Biochemist: The target is an RNase H type-1 domain-containing protein: MAEVTQVRPDLQDAALPNSELVWYTDGSSFVIDGVRRAGTAVVDQGGNIIWSASLSPGTSAQKAELIALAEALEPAEGRRVTVYTDSRYAFGTVHVHGAIYRERGFVTAEGKALRNLPEVRRLLMAVQMPRAVAVVHIPGHQFAQTPEAEGNR

The starting design is a 68-residue minibinder: PTARERVLAEAAREAAKMSPKTRRRFRQLLRRVLEQLAARGNPESPEIVTLLITRIRILFRIVRKEAQ

Computed backbone of the complex, before any changes:
Amino acid sequence: MAEVTQVRPDLQDAALPNSELVWYTDGSSFVIDGVRRAGTAVVDQGGNIIWSASLSPGTSAQKAELIALAEALEPAEGRRVTVYTDSRYAFGTVHVHGAIYRERGFVTAEGKALRNLPEVRRLLMAVQMPRAVAVVHIPGHQFAQTPEAEGNR
Amino acid sequence: PTARERVLAEAAREAAKMSPKTRRRFRQLLRRVLEQLAARGNPESPEIVTLLITRIRILFRIVRKEAQ
Repeated sequence: MAEVTQVRPDLQDAALPNSELVWYTDGSSFVIDGVRRAGTAVVDQGGNIIWSASLSPGTSAQKAELIALAEALEPAEGRRVTVYTDSRYAFGTVHVHGAIYRERGFVTAEGKALRNLPEVRRLLMAVQMPRAVAVVHIPGHQFAQTPEAEGNR
Repeated sequence: PTARERVLAEAAREAAKMSPKTRRRFRQLLRRVLEQLAARGNPESPEIVTLLITRIRILFRIVRKEAQ
């Protein structure tokens, strides 16, 4: 944890020692019968579904990854939650880039608009809602193989 | 084969790579997912297959973590 600027001062990148909620998220995009589909899911340690959705056709993997993480954080409002994601993109958005994005008005270092701006804004708002929060990266499992998914291993 | 059949066949191939204990756990969790989705609508619809895929991807991560 070398970065000194965070979206919230108590954000952790390793599991909380006393979590009330331990949830896993997935946001992914894949092709079904020639059409790009995307979905999100939030599941607890016992395999119980907290939230699950089929997204609009054409939704990218990155967009689905941001949405899935936000969907895990929003219902954890006021609670102590550890959320596991296999998305390096969503993880980096929350831990590495988020405070800078807010400071600069949600532009890249070159001054261009961010990709997935609505989803990034939602996620950065969502990460404020739990009473205590960890967002932890874990390696993904290659399934329904697409080029976009291979980067999250 | 239908999209659903292909997804379940891929899941079975990946489960065959697991230890017997982990495979039994994965199958237990997958049975719950299939039961939940059966109540949602046509199991062959792209929307239900999408829900199935995303849930299966999480199940792999849960059982992998349990096996550590």

Where do they meet?

Structural biologist: Binder helix 3 lies across the target's strands, from Y24 and D26 to F30 and S54. Helix 1 meets the loop carrying target H141 and F143, and helix 2 reaches target G46. Every structure and outcome here reflects a prediction model's view of the interface, not a laboratory measurement.

Biochemist: Binder V49, in helix 3, rests against target I32. Would V49L be expected to raise or lower binding?

Structural biologist: Lower it, most likely. Leucine still touches I32, while binder R6 loses its salt bridge to target D33. The longer side chain may shift this edge of the interface.

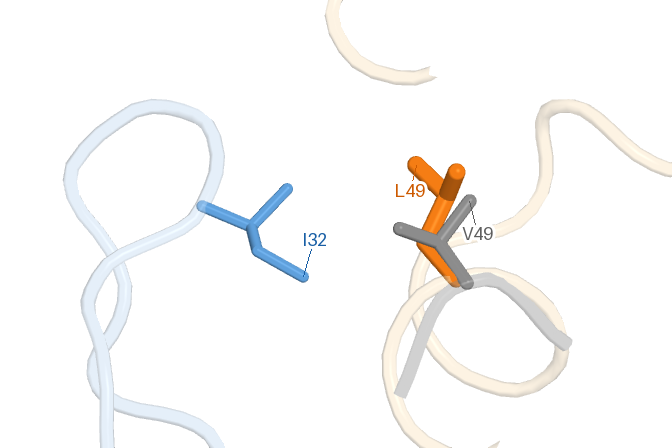
V49L beside target I32, with the old side chain gray, the new one orange and target residues blue. Throughout, dashed lines are the polar contacts of just the one model drawn; the text follows the consensus of the predictions, so the two can differ.

Biochemist: Binder A11, in helix 1, touches target F143. Would you expect A11K to help engagement?

Structural biologist: No, it should hinder it. Lysine keeps that contact, but binder V7 and E10 leave F143, and E10 trades target A144 for Q145. A small residue probably lets the helix sit closer.

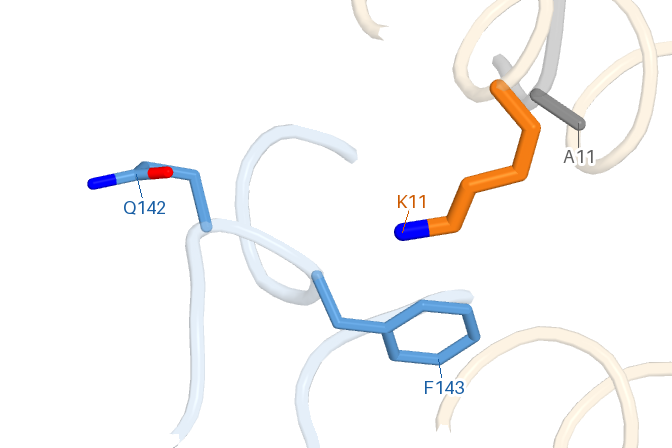
A11K with target Q142 and F143.

Biochemist: Binder T54, in helix 3, lies on target F30 and G39. Weaker or stronger with T54V?

Structural biologist: Stronger, by prediction. Valine keeps both and adds target T40 and A41. Swapping a hydroxyl for a methyl preserves the shape and likely suits this largely nonpolar patch. T54V joins the working design, against which the next variant is judged.

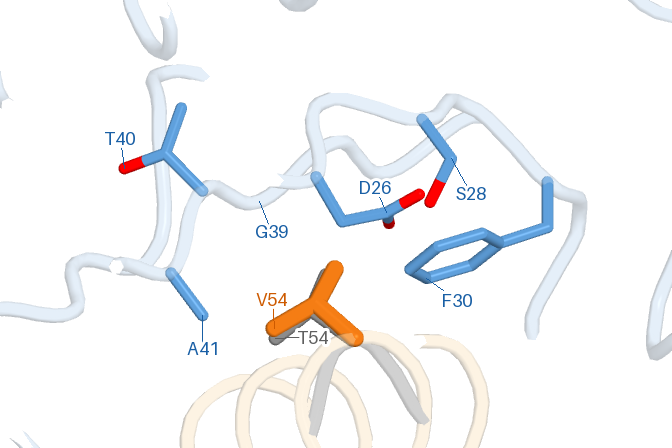
T54V with target D26, S28, F30, G39, T40 and A41.

Biochemist: One turn along, binder I58 nestles among target Y24, T25, D26, A41 and V43. What is I58Y expected to do to binding?

Structural biologist: Lower it sharply, the model suggests. Tyrosine hydrogen-bonds to the backbone of target D44 but loses T25, D26 and A41, and contacts elsewhere slip. The ring seems too bulky for this hollow.

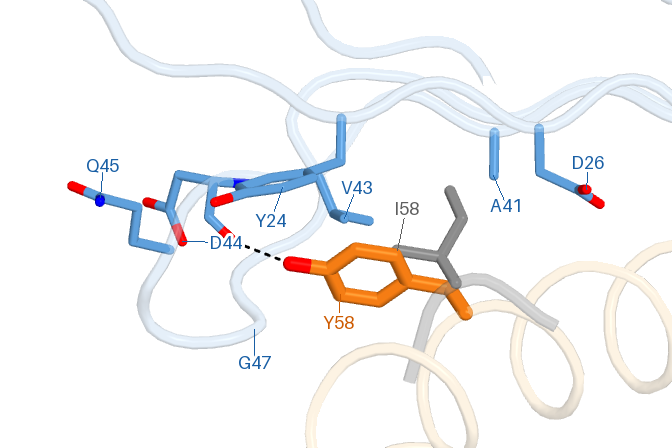
I58Y with target Y24, D26, A41, V43 and D44.

Biochemist: In helix 1, binder E14 hydrogen-bonds to target H141. Should E14A help?

Structural biologist: No, predicted engagement seems unaffected. Alanine only grazes H141, so that bond apparently contributes little. The working design keeps E14.

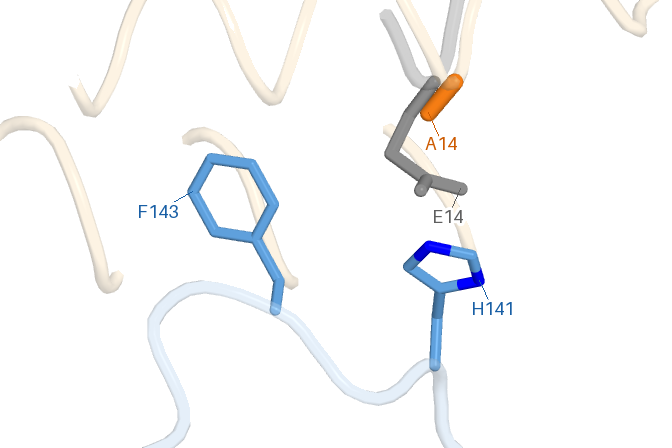
E14A with target H141 and F143.

Biochemist: Early in helix 3, binder E47 forms a salt bridge with target R37 and touches target S54. Weaker or stronger with E47M?

Structural biologist: Neither, as modelled. Methionine retains S54 and gives up the bridge. Exposed charge pairs often add little, because water competes for both partners.

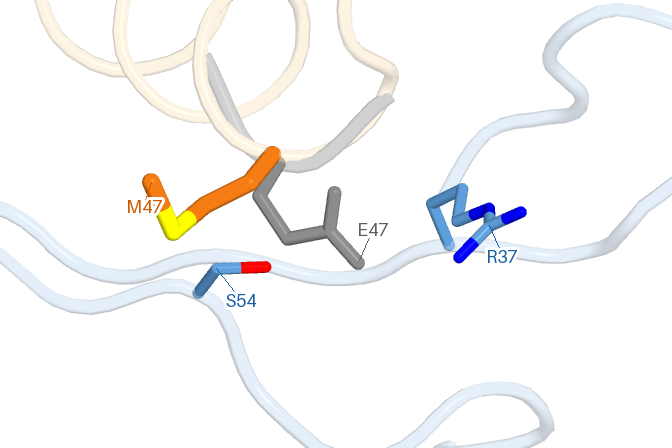
E47M with target R37 and S54.

Biochemist: Binder R57, midway along helix 3, pairs with target D26 and D86, lies against S28 and F143, and bonds to the F143 backbone. Is R57W predicted to raise or lower binding?

Structural biologist: The prediction is a steep drop. Tryptophan touches target S28, F30, F143 and N152, but both salt bridges vanish, and binder V7 and A11 leave F143. An uncharged ring presumably cannot satisfy these aspartates.

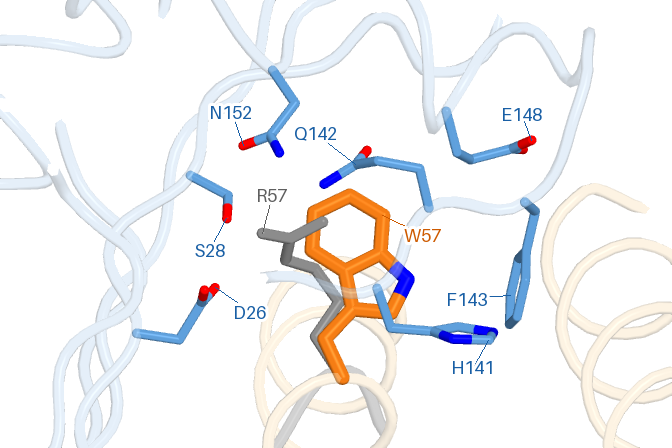
R57W with target D26, S28, F143 and N152.

Biochemist: Binder E10, in helix 1, leans on target F143 and hydrogen-bonds to the A144 backbone. Would you expect E10Q to help?

Structural biologist: No, I would expect much the same engagement. Glutamine stays on F143 without the bond, suggesting that neither the bond nor the charge is essential.

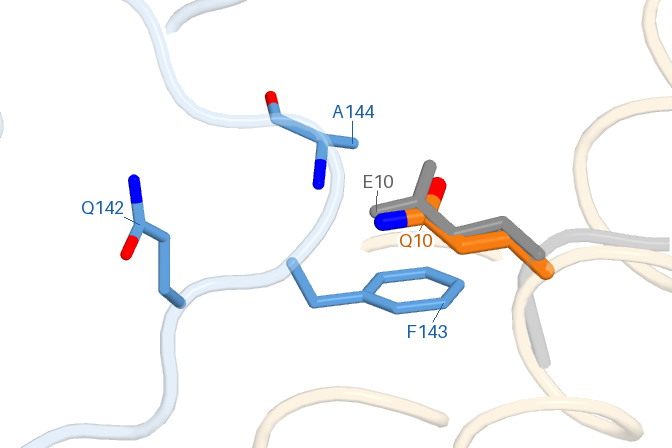
E10Q with target Q142, F143 and A144.

Biochemist: Back to binder E47, beside target R37 and S54. Weaker or stronger with E47K?

Structural biologist: Neither, the model says. Lysine touches S54 and has no bridge. Even reversed charge is tolerated, perhaps because the flexible side chain can avoid R37.

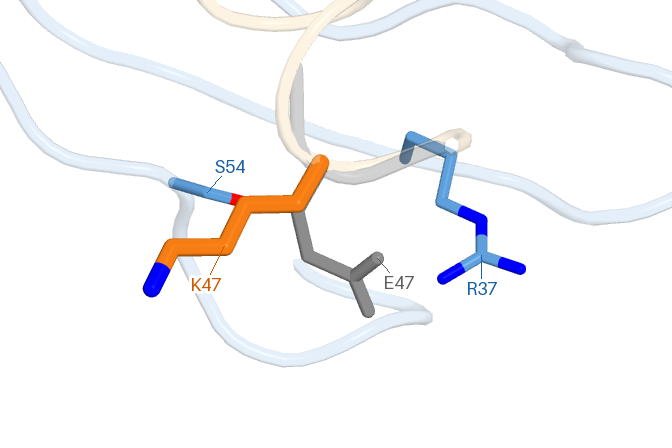
E47K with target R37 and S54.

Biochemist: In helix 2, binder R32 hydrogen-bonds to the backbone of target G46. Which way should R32I move predicted binding?

Structural biologist: It is expected to leave binding unchanged. Isoleucine finds no consistent partner on the target, so the arginine's bond looks dispensable.

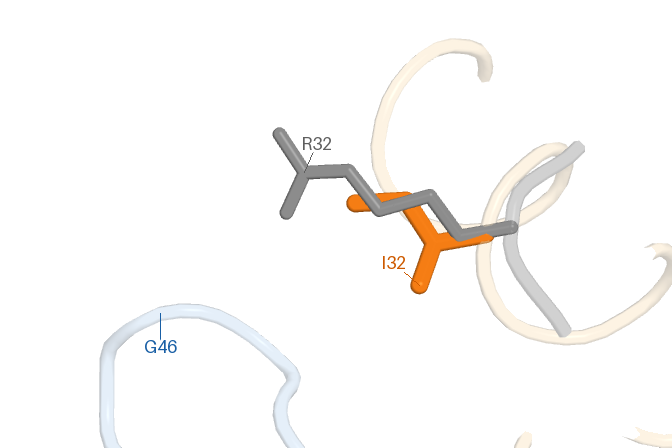
R32I with target G46.

Biochemist: Binder E14 again, with its bond to target H141. Should E14L help engagement?

Structural biologist: No, it is predicted to hinder it. Leucine makes no lasting target contact, and binder V7 and E10 come off target F143, although helix 3 gains contacts. Alanine also forfeits the H141 bond without penalty, so disturbed helix 1 packing is the likelier cause.

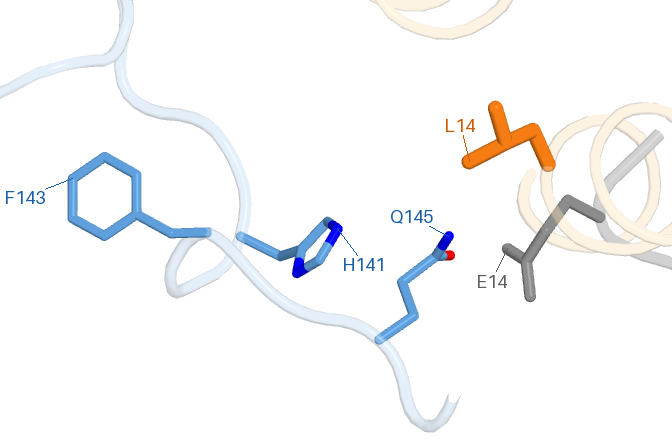
E14L with target H141, F143 and Q145.

Biochemist: Binder I58 sits in the hollow between target Y24, A41 and V43. Weaker or stronger with I58F?

Structural biologist: Much weaker, by prediction. Phenylalanine keeps most of isoleucine's neighbours but loses A41, and binder E14, R32 and I53 shed contacts. With tyrosine faring similarly, the trouble appears to be the ring rather than the hydroxyl.

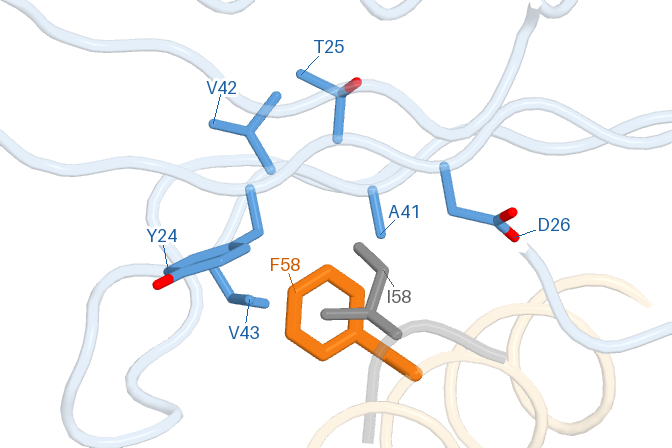
I58F with target Y24, T25, D26, A41, V42 and V43.

Biochemist: Binder E47 still meets target R37 and S54. Would E47T be expected to raise or lower binding?

Structural biologist: Neither, most likely. Threonine loses the bridge and scarcely reaches S54, while binder R32 gains a bond to target N48. Side chain length seems to matter as little as charge here.

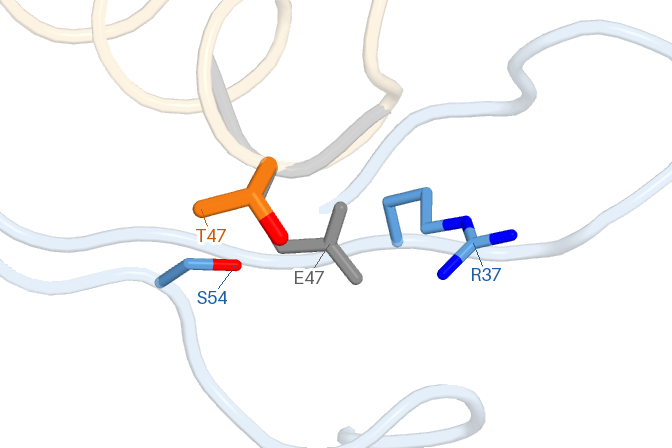
E47T with target R37 and S54.

Biochemist: Binder R55, in helix 3, lies against target I49 and hydrogen-bonds to target S52. Would you expect R55N to help?

Structural biologist: Yes, it should help. Asparagine keeps both contacts, and helix 2 gains some: binder L29 meets target G46, while binder Q36 touches target N48 and bonds to the G47 backbone. The shorter side chain plausibly makes room for that helix. R55N joins T54V in the working design.

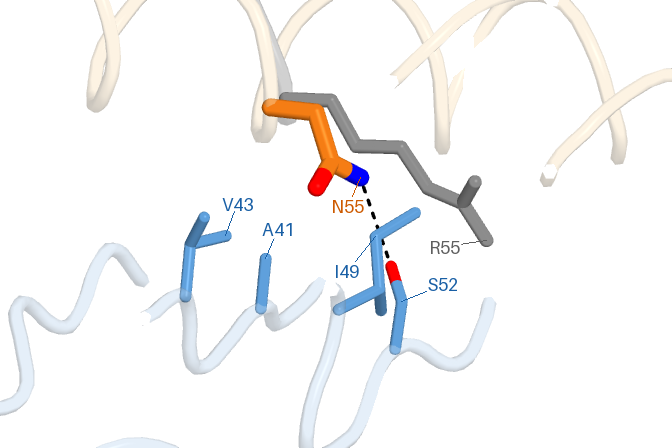
R55N with target A41, V43, I49 and S52.

Biochemist: Binder E10 still contacts target F143 and A144. Weaker or stronger with E10R?

Structural biologist: Neither, as computed. Like glutamine, arginine stays on F143 and drops the A144 bond. A long side chain of any charge may suffice.

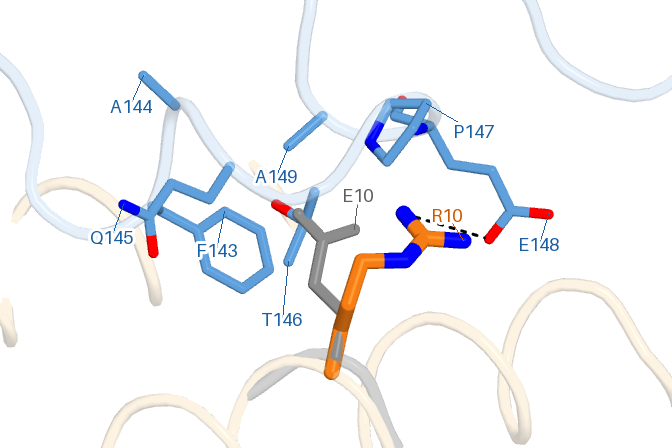
E10R with target F143, A144 and neighbouring residues.

Biochemist: Binder A3, near the start of helix 1, just brushes target I32 and D33. Is A3S predicted to raise or lower binding?

Structural biologist: It would likely make little difference. Serine adds a hydrogen bond to D33, but one at the rim probably gains little over bonding to water. A3 stays.

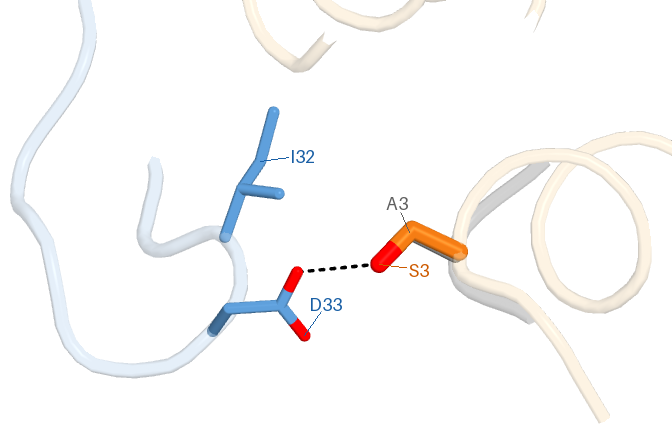
A3S with target I32 and D33.

Biochemist: Which design comes out best overall?

Structural biologist: The one carrying T54V+R55N, which is predicted to bind far better than the start, with a confidently modelled interface: PTARERVLAEAAREAAKMSPKTRRRFRQLLRRVLEQLAARGNPESPEIVTLLIVNIRILFRIVRKEAQ

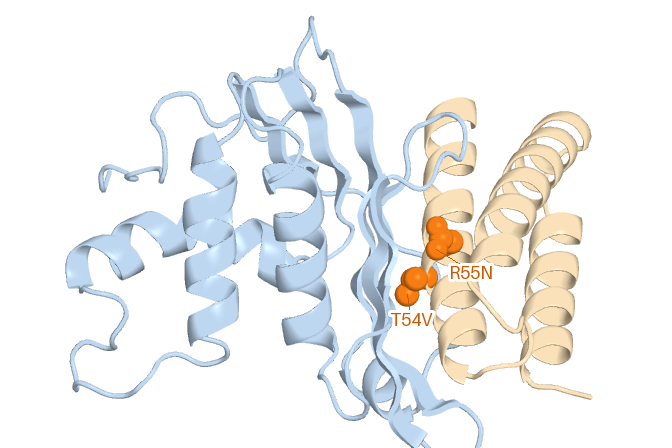
The final complex, with the target pale blue, the binder pale orange and the side chains changed by T54V+R55N as orange spheres.

Biochemist: So what does this target want from a binder?

Structural biologist: The predictions favor a closely fitted helix 3. That means valine at binder position 54, against target F30 and A41, and isoleucine at 58, beside target Y24 and V43. Arginine at 57 serves target D26 and D86; binder R61 pairs with them too, though no variant tests it. At 55 they favor a short polar asparagine, which holds target S52 and seems to let helix 2 reach the G46 loop.

They also favor preserving the packing around target F143, with a small residue at binder position 11. Binder positions 3, 10, 32 and 47 tolerate the substitutions tried, so their polar contacts look optional. The things to avoid are aromatic rings at 57 and 58, lysine at 11, and leucine at 14 or 49.